How does an antibody grip a site where greasy side chains sit among polar and charged ones? This patch of a FeoA-like domain protein from Sphingobacteriaceae, named for a component of ferrous iron transport, mixes phenylalanine, leucine and proline with glutamine, asparagine and arginine across strands and loops. Covering the first group pays, while burying the second without partners costs.

Target sequence: MTMRAISQNKSISHLKKGEVATITGYVSNEVPLKVYEMGLLPGVVFTVKQQLPFNGPICIGIEGNPNFVALRKTEADLILIESLS

Starting antibody Fv: VH: QVQLQQSGPRLVRPSQTLSLTCAISGDSVSSSEVGWSWIRQSPSRGLEWLGRTDYKDGWKNDYAVSVKSRITVNPDTSRNQFTLQLNSVTPEDTALYYCARTSDPSPDSEGSPLTYWGQGTLVTVSS VL: QSALTQPASVSGSPGQSITISCTGTSSDIVLLDLVNWYQQHPDKAPKVLLYEVSQRPSGVSSRFSGSKSGNTASLTISGLQAEDQADYHCSSEVIELTTVFGGGTKLTVL

Backbone model:
């Protein structure tokens, strides 16, 4: 049942405000250390809280964490997801 | 070269509506991913962002909480301008009013600083 | 009160370095990674000095630099000059898609 996983190559940057997703992996093995330090690991569930305007960052809320995380598009592009909502 | 030219009355009586216009040259008010804002400045409150209109798949407005119940910012594509309307003014609304536009969206400007400003209009609210 | 707090005034002598702080009041409102700095001379509109904390637009002197640590963004002016005497404002975006300014800092060059 893994054929659909290949066709669902979406990143955090494809999500809209209010969508919930889980992290499935990364685009490459060269992920910035910031991503790991922010707790953005496979299996983590998050919600998109806001997309700031004018090519601004994507703000997400990680389940169980009261603080928001802001990701630039270039960072969000590197983090693969599966939509839950 | 983007330029913003403001116009409007400088004296408004209490309870009336303050209306200002910002005419745009060198750009379109409907340019995608560009914000068109009104800001005011007074000695007691400093710079105070009031609101913005922007176009991306439709028009959207965002307003400061302090004025949200009284403010409207309207784009006018036929005249290539945008307006401020502030209802039910009091002397507390006396200020220098600016219009402003964000930087061009590009790989080098991921933020949204206000890089183009009008000349400013001092509006006095008094009987 | 603004969500961004600045000192009311700062002073320095020509050639010195000075720093102006901009402190956020809430972790769930504003991302200090988006702080902008504006310079405003008397009777003129504000002019962008820095954006995204530390990025300088073309034409802005390298004497102006920015940083952040914790909940505070800072503007540093090195090699202070008489023409640096002005008001300095920080701003940022709020997650609710609004913009906030700090209260402003008057820099006096003695």

Every structure here is predicted, and every binding outcome is computed from those models rather than measured. HC and LC mark the antibody's heavy and light chains, each numbered sequentially, and residues without a prefix belong to the target. Each mutant is made from the current lead, initially the starting design, and compared with it.

## LC Leu34 to glutamate

The first mutant puts glutamate in place of LC Leu34, a CDR-L1 residue resting on the target's Pro57. Under this edit, the predicted interface becomes weaker. No reliable pose emerges, but a carboxylate is probably a poor substitute for leucine against a nonpolar proline ring.

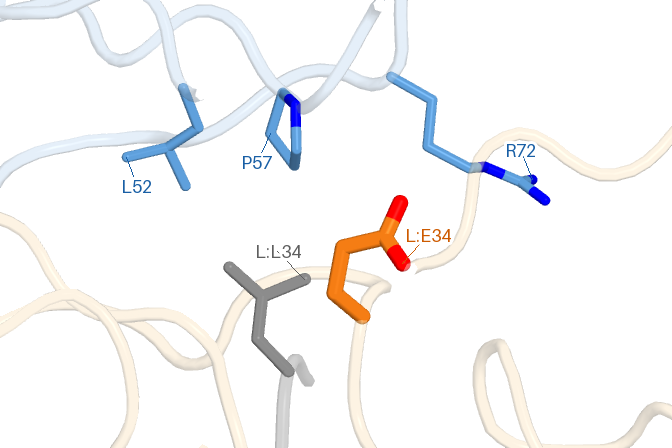
Glutamate (orange) in place of LC Leu34 (gray), with target Leu52, Pro57 and Arg72 in blue. In every panel, a dashed line is a polar contact in that particular model; a bond that most other predictions lack is treated as absent in the text.

## HC Gly111 and LC Leu97

Isoleucine goes in place of HC Gly111, which has no steady contact, and tyrosine in place of LC Leu97, which lies against Gln50 and Leu52. Relative to the current lead, the pair weakens the modelled association. The pose is uncertain, and added bulk at either position could be responsible.

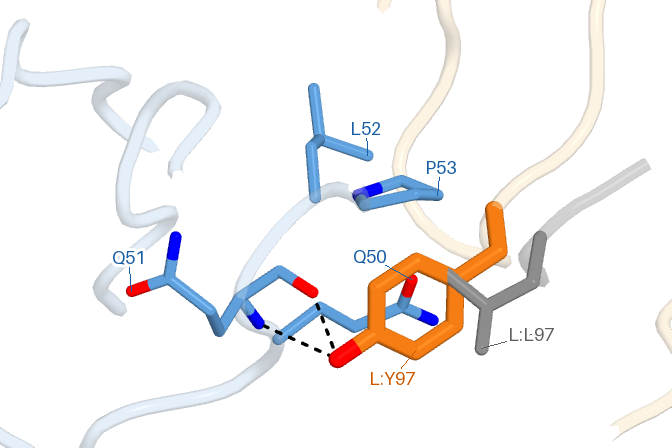
Tyrosine in place of LC Leu97, with target Gln50, Gln51, Leu52 and Pro53.

## HC Val34 and LC Asp28

Next come alanine in place of HC Val34, which grazes Phe54, and glycine in place of LC Asp28, which grazes Phe68. The change decreases predicted affinity and leaves no dependable pose. Such faint contacts do not explain the loss.

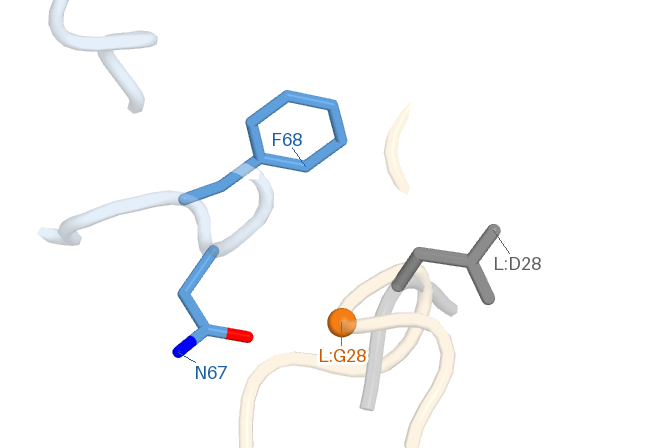
Glycine in place of LC Asp28, with target Asn67 and Phe68.

## HC Arg52 and HC Ser112

This mutant has valine in place of HC Arg52 and threonine in place of HC Ser112, both of which press on Phe54. The modelled complex appears less stable than the current lead, and its geometry is unresolved. Valine may lack arginine's reach, or threonine's extra methyl may crowd the ring.

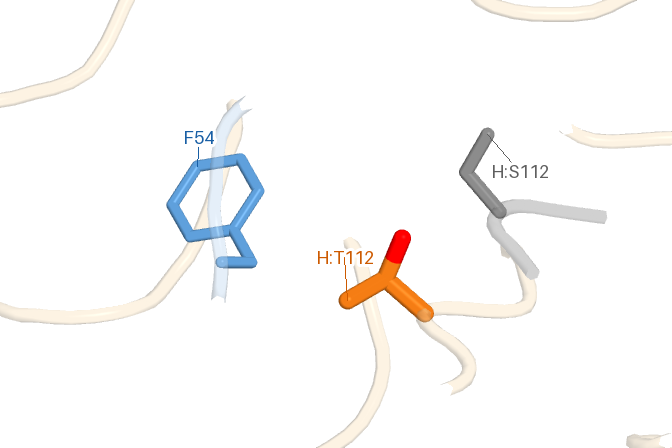
Threonine in place of HC Ser112, with target Phe54.

## HC Asp104

Proline goes in place of HC Asp104, a CDR-H3 residue with no consistent target contact. With this edit the predicted interface becomes stronger, and the mutant becomes the current lead.

The proline packs against Phe54, and LC Glu93 gains a contact with Leu52. Proline likely offers the aromatic ring a better surface than a charged aspartate does, and it may also stiffen the loop.

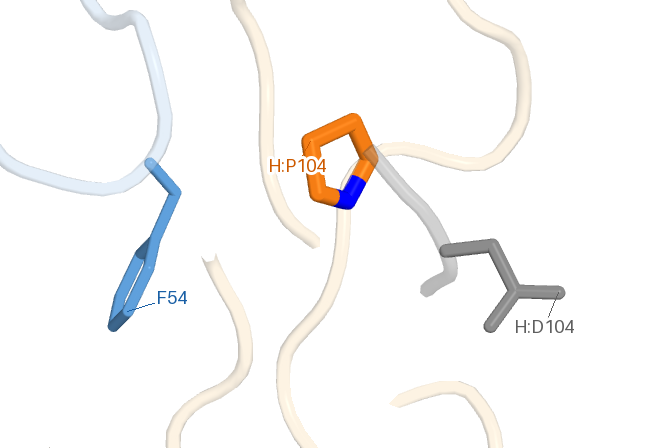
Proline in place of HC Asp104, with target Phe54 and the old binder laid onto the new pose.

## HC Ser112 and LC Ile95

Glutamine goes in place of HC Ser112, beside Phe54, and tryptophan in place of LC Ile95. That CDR-L3 isoleucine nestles against Gln50, Cys59 and Phe68 and makes a backbone hydrogen bond to Gln50. Together the edits greatly weaken the predicted association. There is no trustworthy pose, but tryptophan may be too large for that niche, and glutamine could also crowd Phe54.

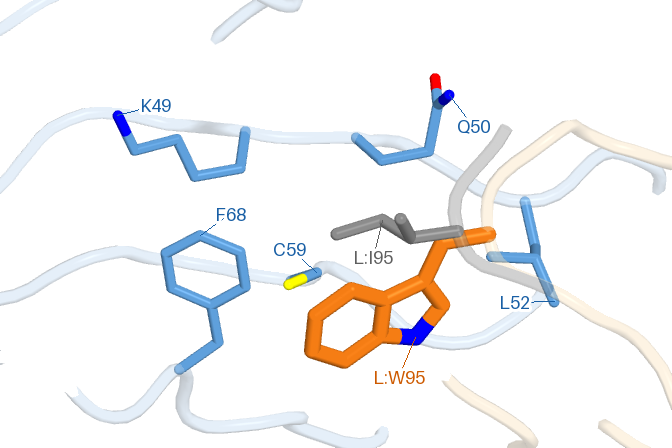
Tryptophan in place of LC Ile95, with target Lys49, Gln50, Leu52, Cys59 and Phe68.

## LC Asp33 and LC Leu97

Here glutamate stands in place of LC Asp33, which has no steady contact, and aspartate in place of LC Leu97, the partner of Gln50 and Leu52. Computed affinity drops sharply, with no clear binding pose. A charge beside the greasy Leu52 is the likelier culprit, though the edits are not separated.

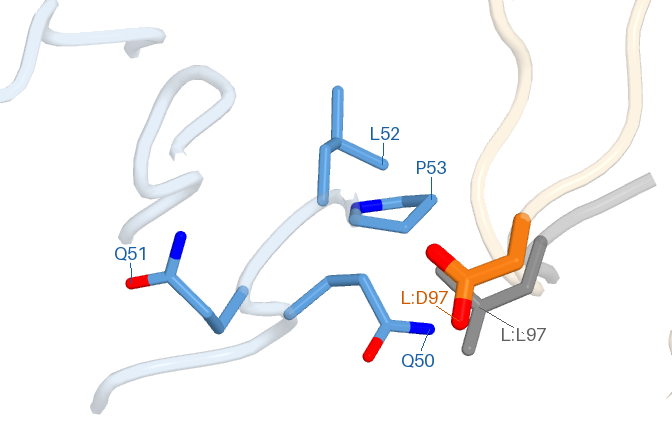
Aspartate in place of LC Leu97, with target Gln50, Gln51, Leu52 and Pro53.

## HC Val34 and HC Pro104

Tyrosine goes in place of HC Val34, at the fringe of Phe54, and isoleucine in place of HC Pro104, which sits against that ring. Carrying both, the modelled complex appears far less stable than the current lead and cannot be placed reliably. Two larger side chains may overfill the space around Phe54, or the loop may miss proline's rigidity.

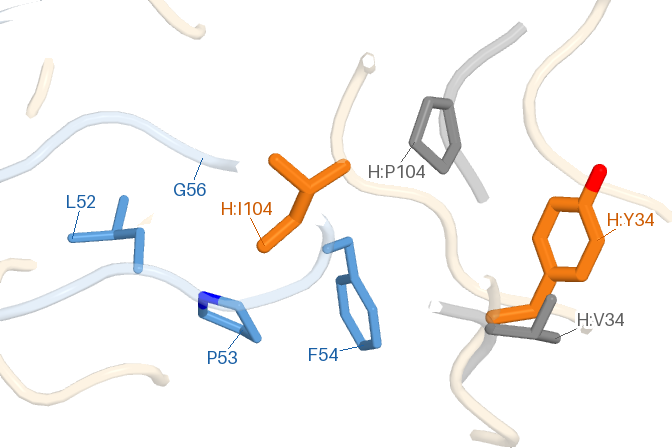
Isoleucine in place of HC Pro104 and tyrosine in place of HC Val34, laid onto the earlier pose, with target Leu52, Pro53, Phe54 and Gly56.

## HC Glu33 and HC Val34

In CDR-H1, methionine goes in place of HC Glu33, which touches Phe54 and hydrogen-bonds to the backbone of Asn55. Serine goes in place of HC Val34, which only brushes Phe54. The predicted interface becomes stronger, and both edits join HC Pro104 in the current lead.

Methionine keeps the Phe54 contact without the hydrogen bond, and serine stays peripheral. LC Leu32 gains Leu52, while contacts lapse between HC Thr102 and Phe54, LC Leu31 and Cys59, and LC Glu93 and Leu52. An uncharged thioether may suit the ring better than a carboxylate, but these mixed shifts credit neither edit alone.

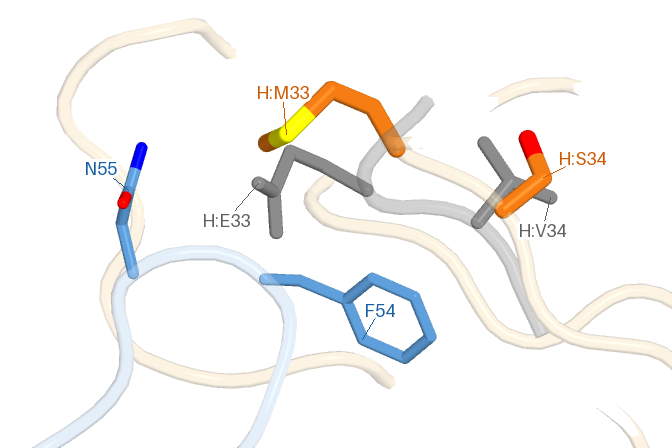
Methionine in place of HC Glu33 and serine in place of HC Val34, with target Phe54 and Asn55.

## HC Glu110 and LC Leu97

Phenylalanine goes in place of HC Glu110, which lies along Pro57 and Arg72 and hydrogen-bonds to the Lys73 backbone. Proline goes in place of LC Leu97, next to Gln50 and Leu52. Relative to the current lead, this weakens the computed association.

Phenylalanine retains the packing but not the hydrogen bond, and proline makes no steady contact. HC Ser112 also loses Phe54, and LC Leu32 loses Leu52. Either the missing polar bond or the reduced cover on Leu52 could account for the decline.

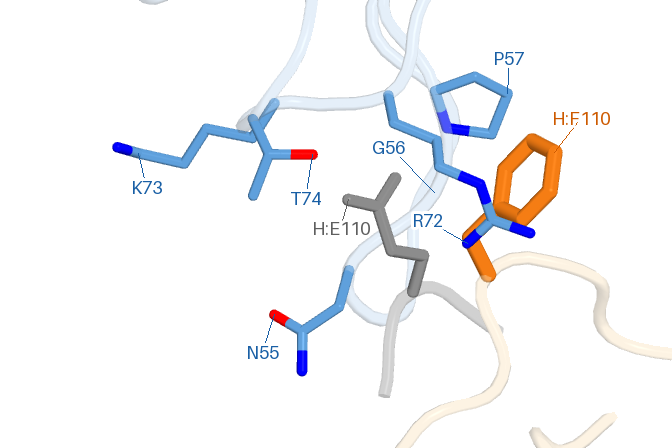
Phenylalanine in place of HC Glu110, with target residues including Pro57, Arg72 and Lys73.

## HC Gly35 and LC Glu93

Arginine goes in place of both HC Gly35, which skims Phe54, and LC Glu93, which skims Leu52. The change greatly decreases predicted affinity, and no convincing pose remains. Long, positive side chains probably fit badly beside these hydrophobic residues.

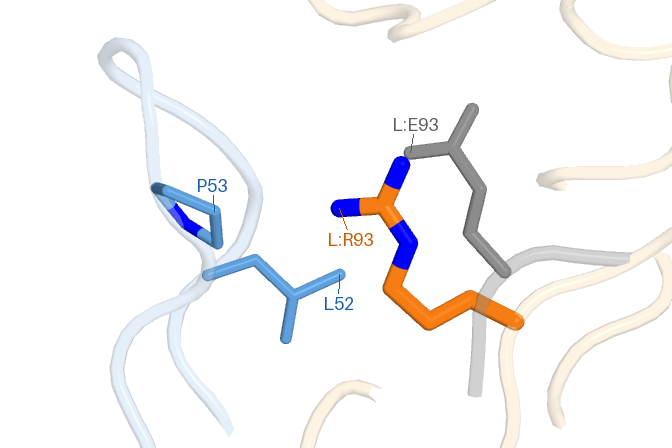
Arginine in place of LC Glu93, laid onto the earlier pose, with target Leu52 and Pro53.

## LC Leu34 to isoleucine

This mutant has only isoleucine in place of LC Leu34, the residue against Pro57. The modelled complex appears far less stable than the current lead, without a settled pose. Since glutamate also loses here, leucine's particular shape seems to matter, and branching nearer the backbone may spoil the fit despite similar greasiness.

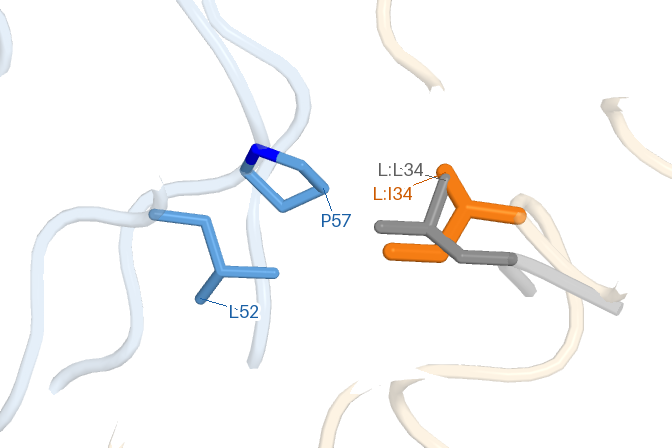
Isoleucine in place of LC Leu34, with target Leu52 and Pro57.

## HC Ser34 and LC Ile95

Tyrosine goes in place of HC Ser34, on the edge of Phe54, and valine in place of LC Ile95, which meets Gln50, Cys59 and Phe68. Under these edits the predicted interface becomes much weaker and its arrangement unclear. Valine may underfill the niche, but both mutants with tyrosine at HC position 34 fare very poorly, so crowding there is also plausible.

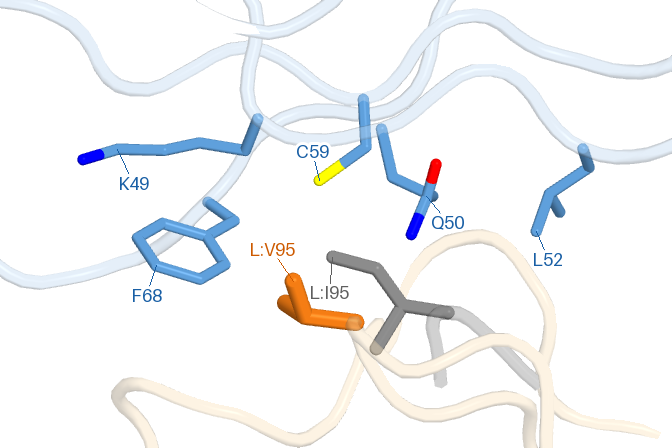
Valine in place of LC Ile95, with target Lys49, Gln50, Leu52, Cys59 and Phe68.

## HC Pro104 and HC Glu110

Methionine goes in place of both HC Pro104, on Phe54, and HC Glu110, which contacts Pro57, Arg72 and the Lys73 backbone. The pair weakens the modelled association relative to the current lead.

HC Met104 only grazes Phe54 and Asn55, and HC Met33 slips off Phe54. HC Met110 touches Pro57, Ala70 and Arg72 but lacks the Lys73 hydrogen bond. HC Thr102 regains Phe54 and HC Asp108 adds a backbone hydrogen bond to Arg72, apparently too little to compensate.

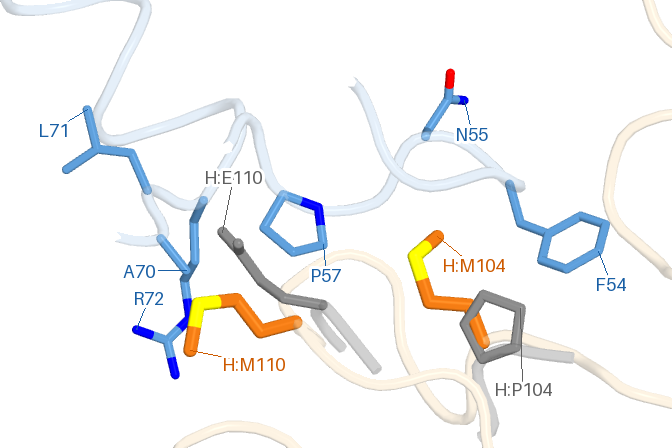
Methionine in place of HC Glu110 and HC Pro104, with target Phe54, Asn55, Pro57, Ala70 and Arg72, and the old binder laid onto the new pose.

## HC Asp54 and LC Val94

Tyrosine goes in place of HC Asp54, a CDR-H2 residue against the target's Phe54, and threonine in place of LC Val94, which hardly reaches Leu52. The change increases predicted affinity, and both edits enter the current lead.

Tyrosine spans Pro53 and Phe54, while threonine stays marginal. HC Met33 reaches Asn55, HC Thr102 returns to Phe54, and LC Leu31 takes over from LC Leu32 on Leu52. A broad aromatic face against the target's rings is a plausible reason, although the threonine may contribute.

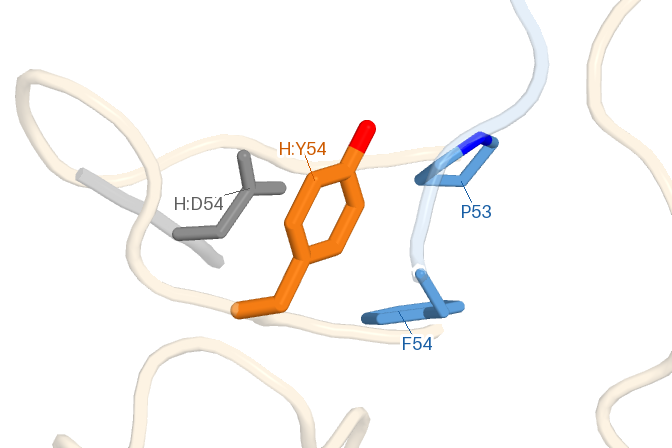
Tyrosine in place of HC Asp54, with target Pro53 and Phe54.

## What the target wants

The best design overall carries HC Met33, HC Ser34, HC Tyr54, HC Pro104 and LC Thr94. Its interface is confidently modelled, and it is predicted to bind far better than the start.

Final sequence: VH: QVQLQQSGPRLVRPSQTLSLTCAISGDSVSSSMSGWSWIRQSPSRGLEWLGRTYYKDGWKNDYAVSVKSRITVNPDTSRNQFTLQLNSVTPEDTALYYCARTSPPSPDSEGSPLTYWGQGTLVTVSS VL: QSALTQPASVSGSPGQSITISCTGTSSDIVLLDLVNWYQQHPDKAPKVLLYEVSQRPSGVSSRFSGSKSGNTASLTISGLQAEDQADYHCSSETIELTTVFGGGTKLTVL

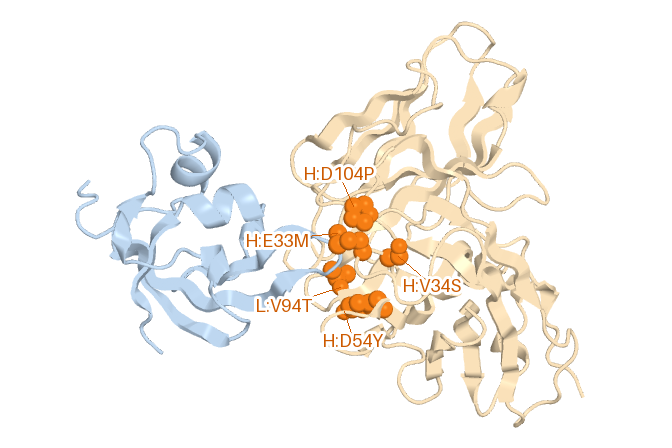
The final complex, with the target pale blue, the binder pale orange and side chains that differ from the start as orange spheres.

The predictions favor a close heavy-chain enclosure of Phe54. HC Met33, HC Tyr54 and HC Pro104 supply uncharged packing surfaces alongside HC Arg52, HC Thr102 and HC Ser112, though only the proline's benefit is isolated.

On the light chain, they favor aliphatic side chains of particular shapes: LC Leu34 on Pro57, LC Ile95 against Gln50, Cys59 and Phe68, and LC Leu31 and LC Leu97 on Leu52. Acids suit Arg72, which forms salt bridges with HC Glu110 and LC Glu52 in the final model.

The same predictions argue against bulk at HC positions 34 and 35, against giving up HC Glu110, and against replacing LC Ile95 or LC Leu97, all on the evidence of paired edits. At LC Leu34, they disfavor even a swap as modest as isoleucine.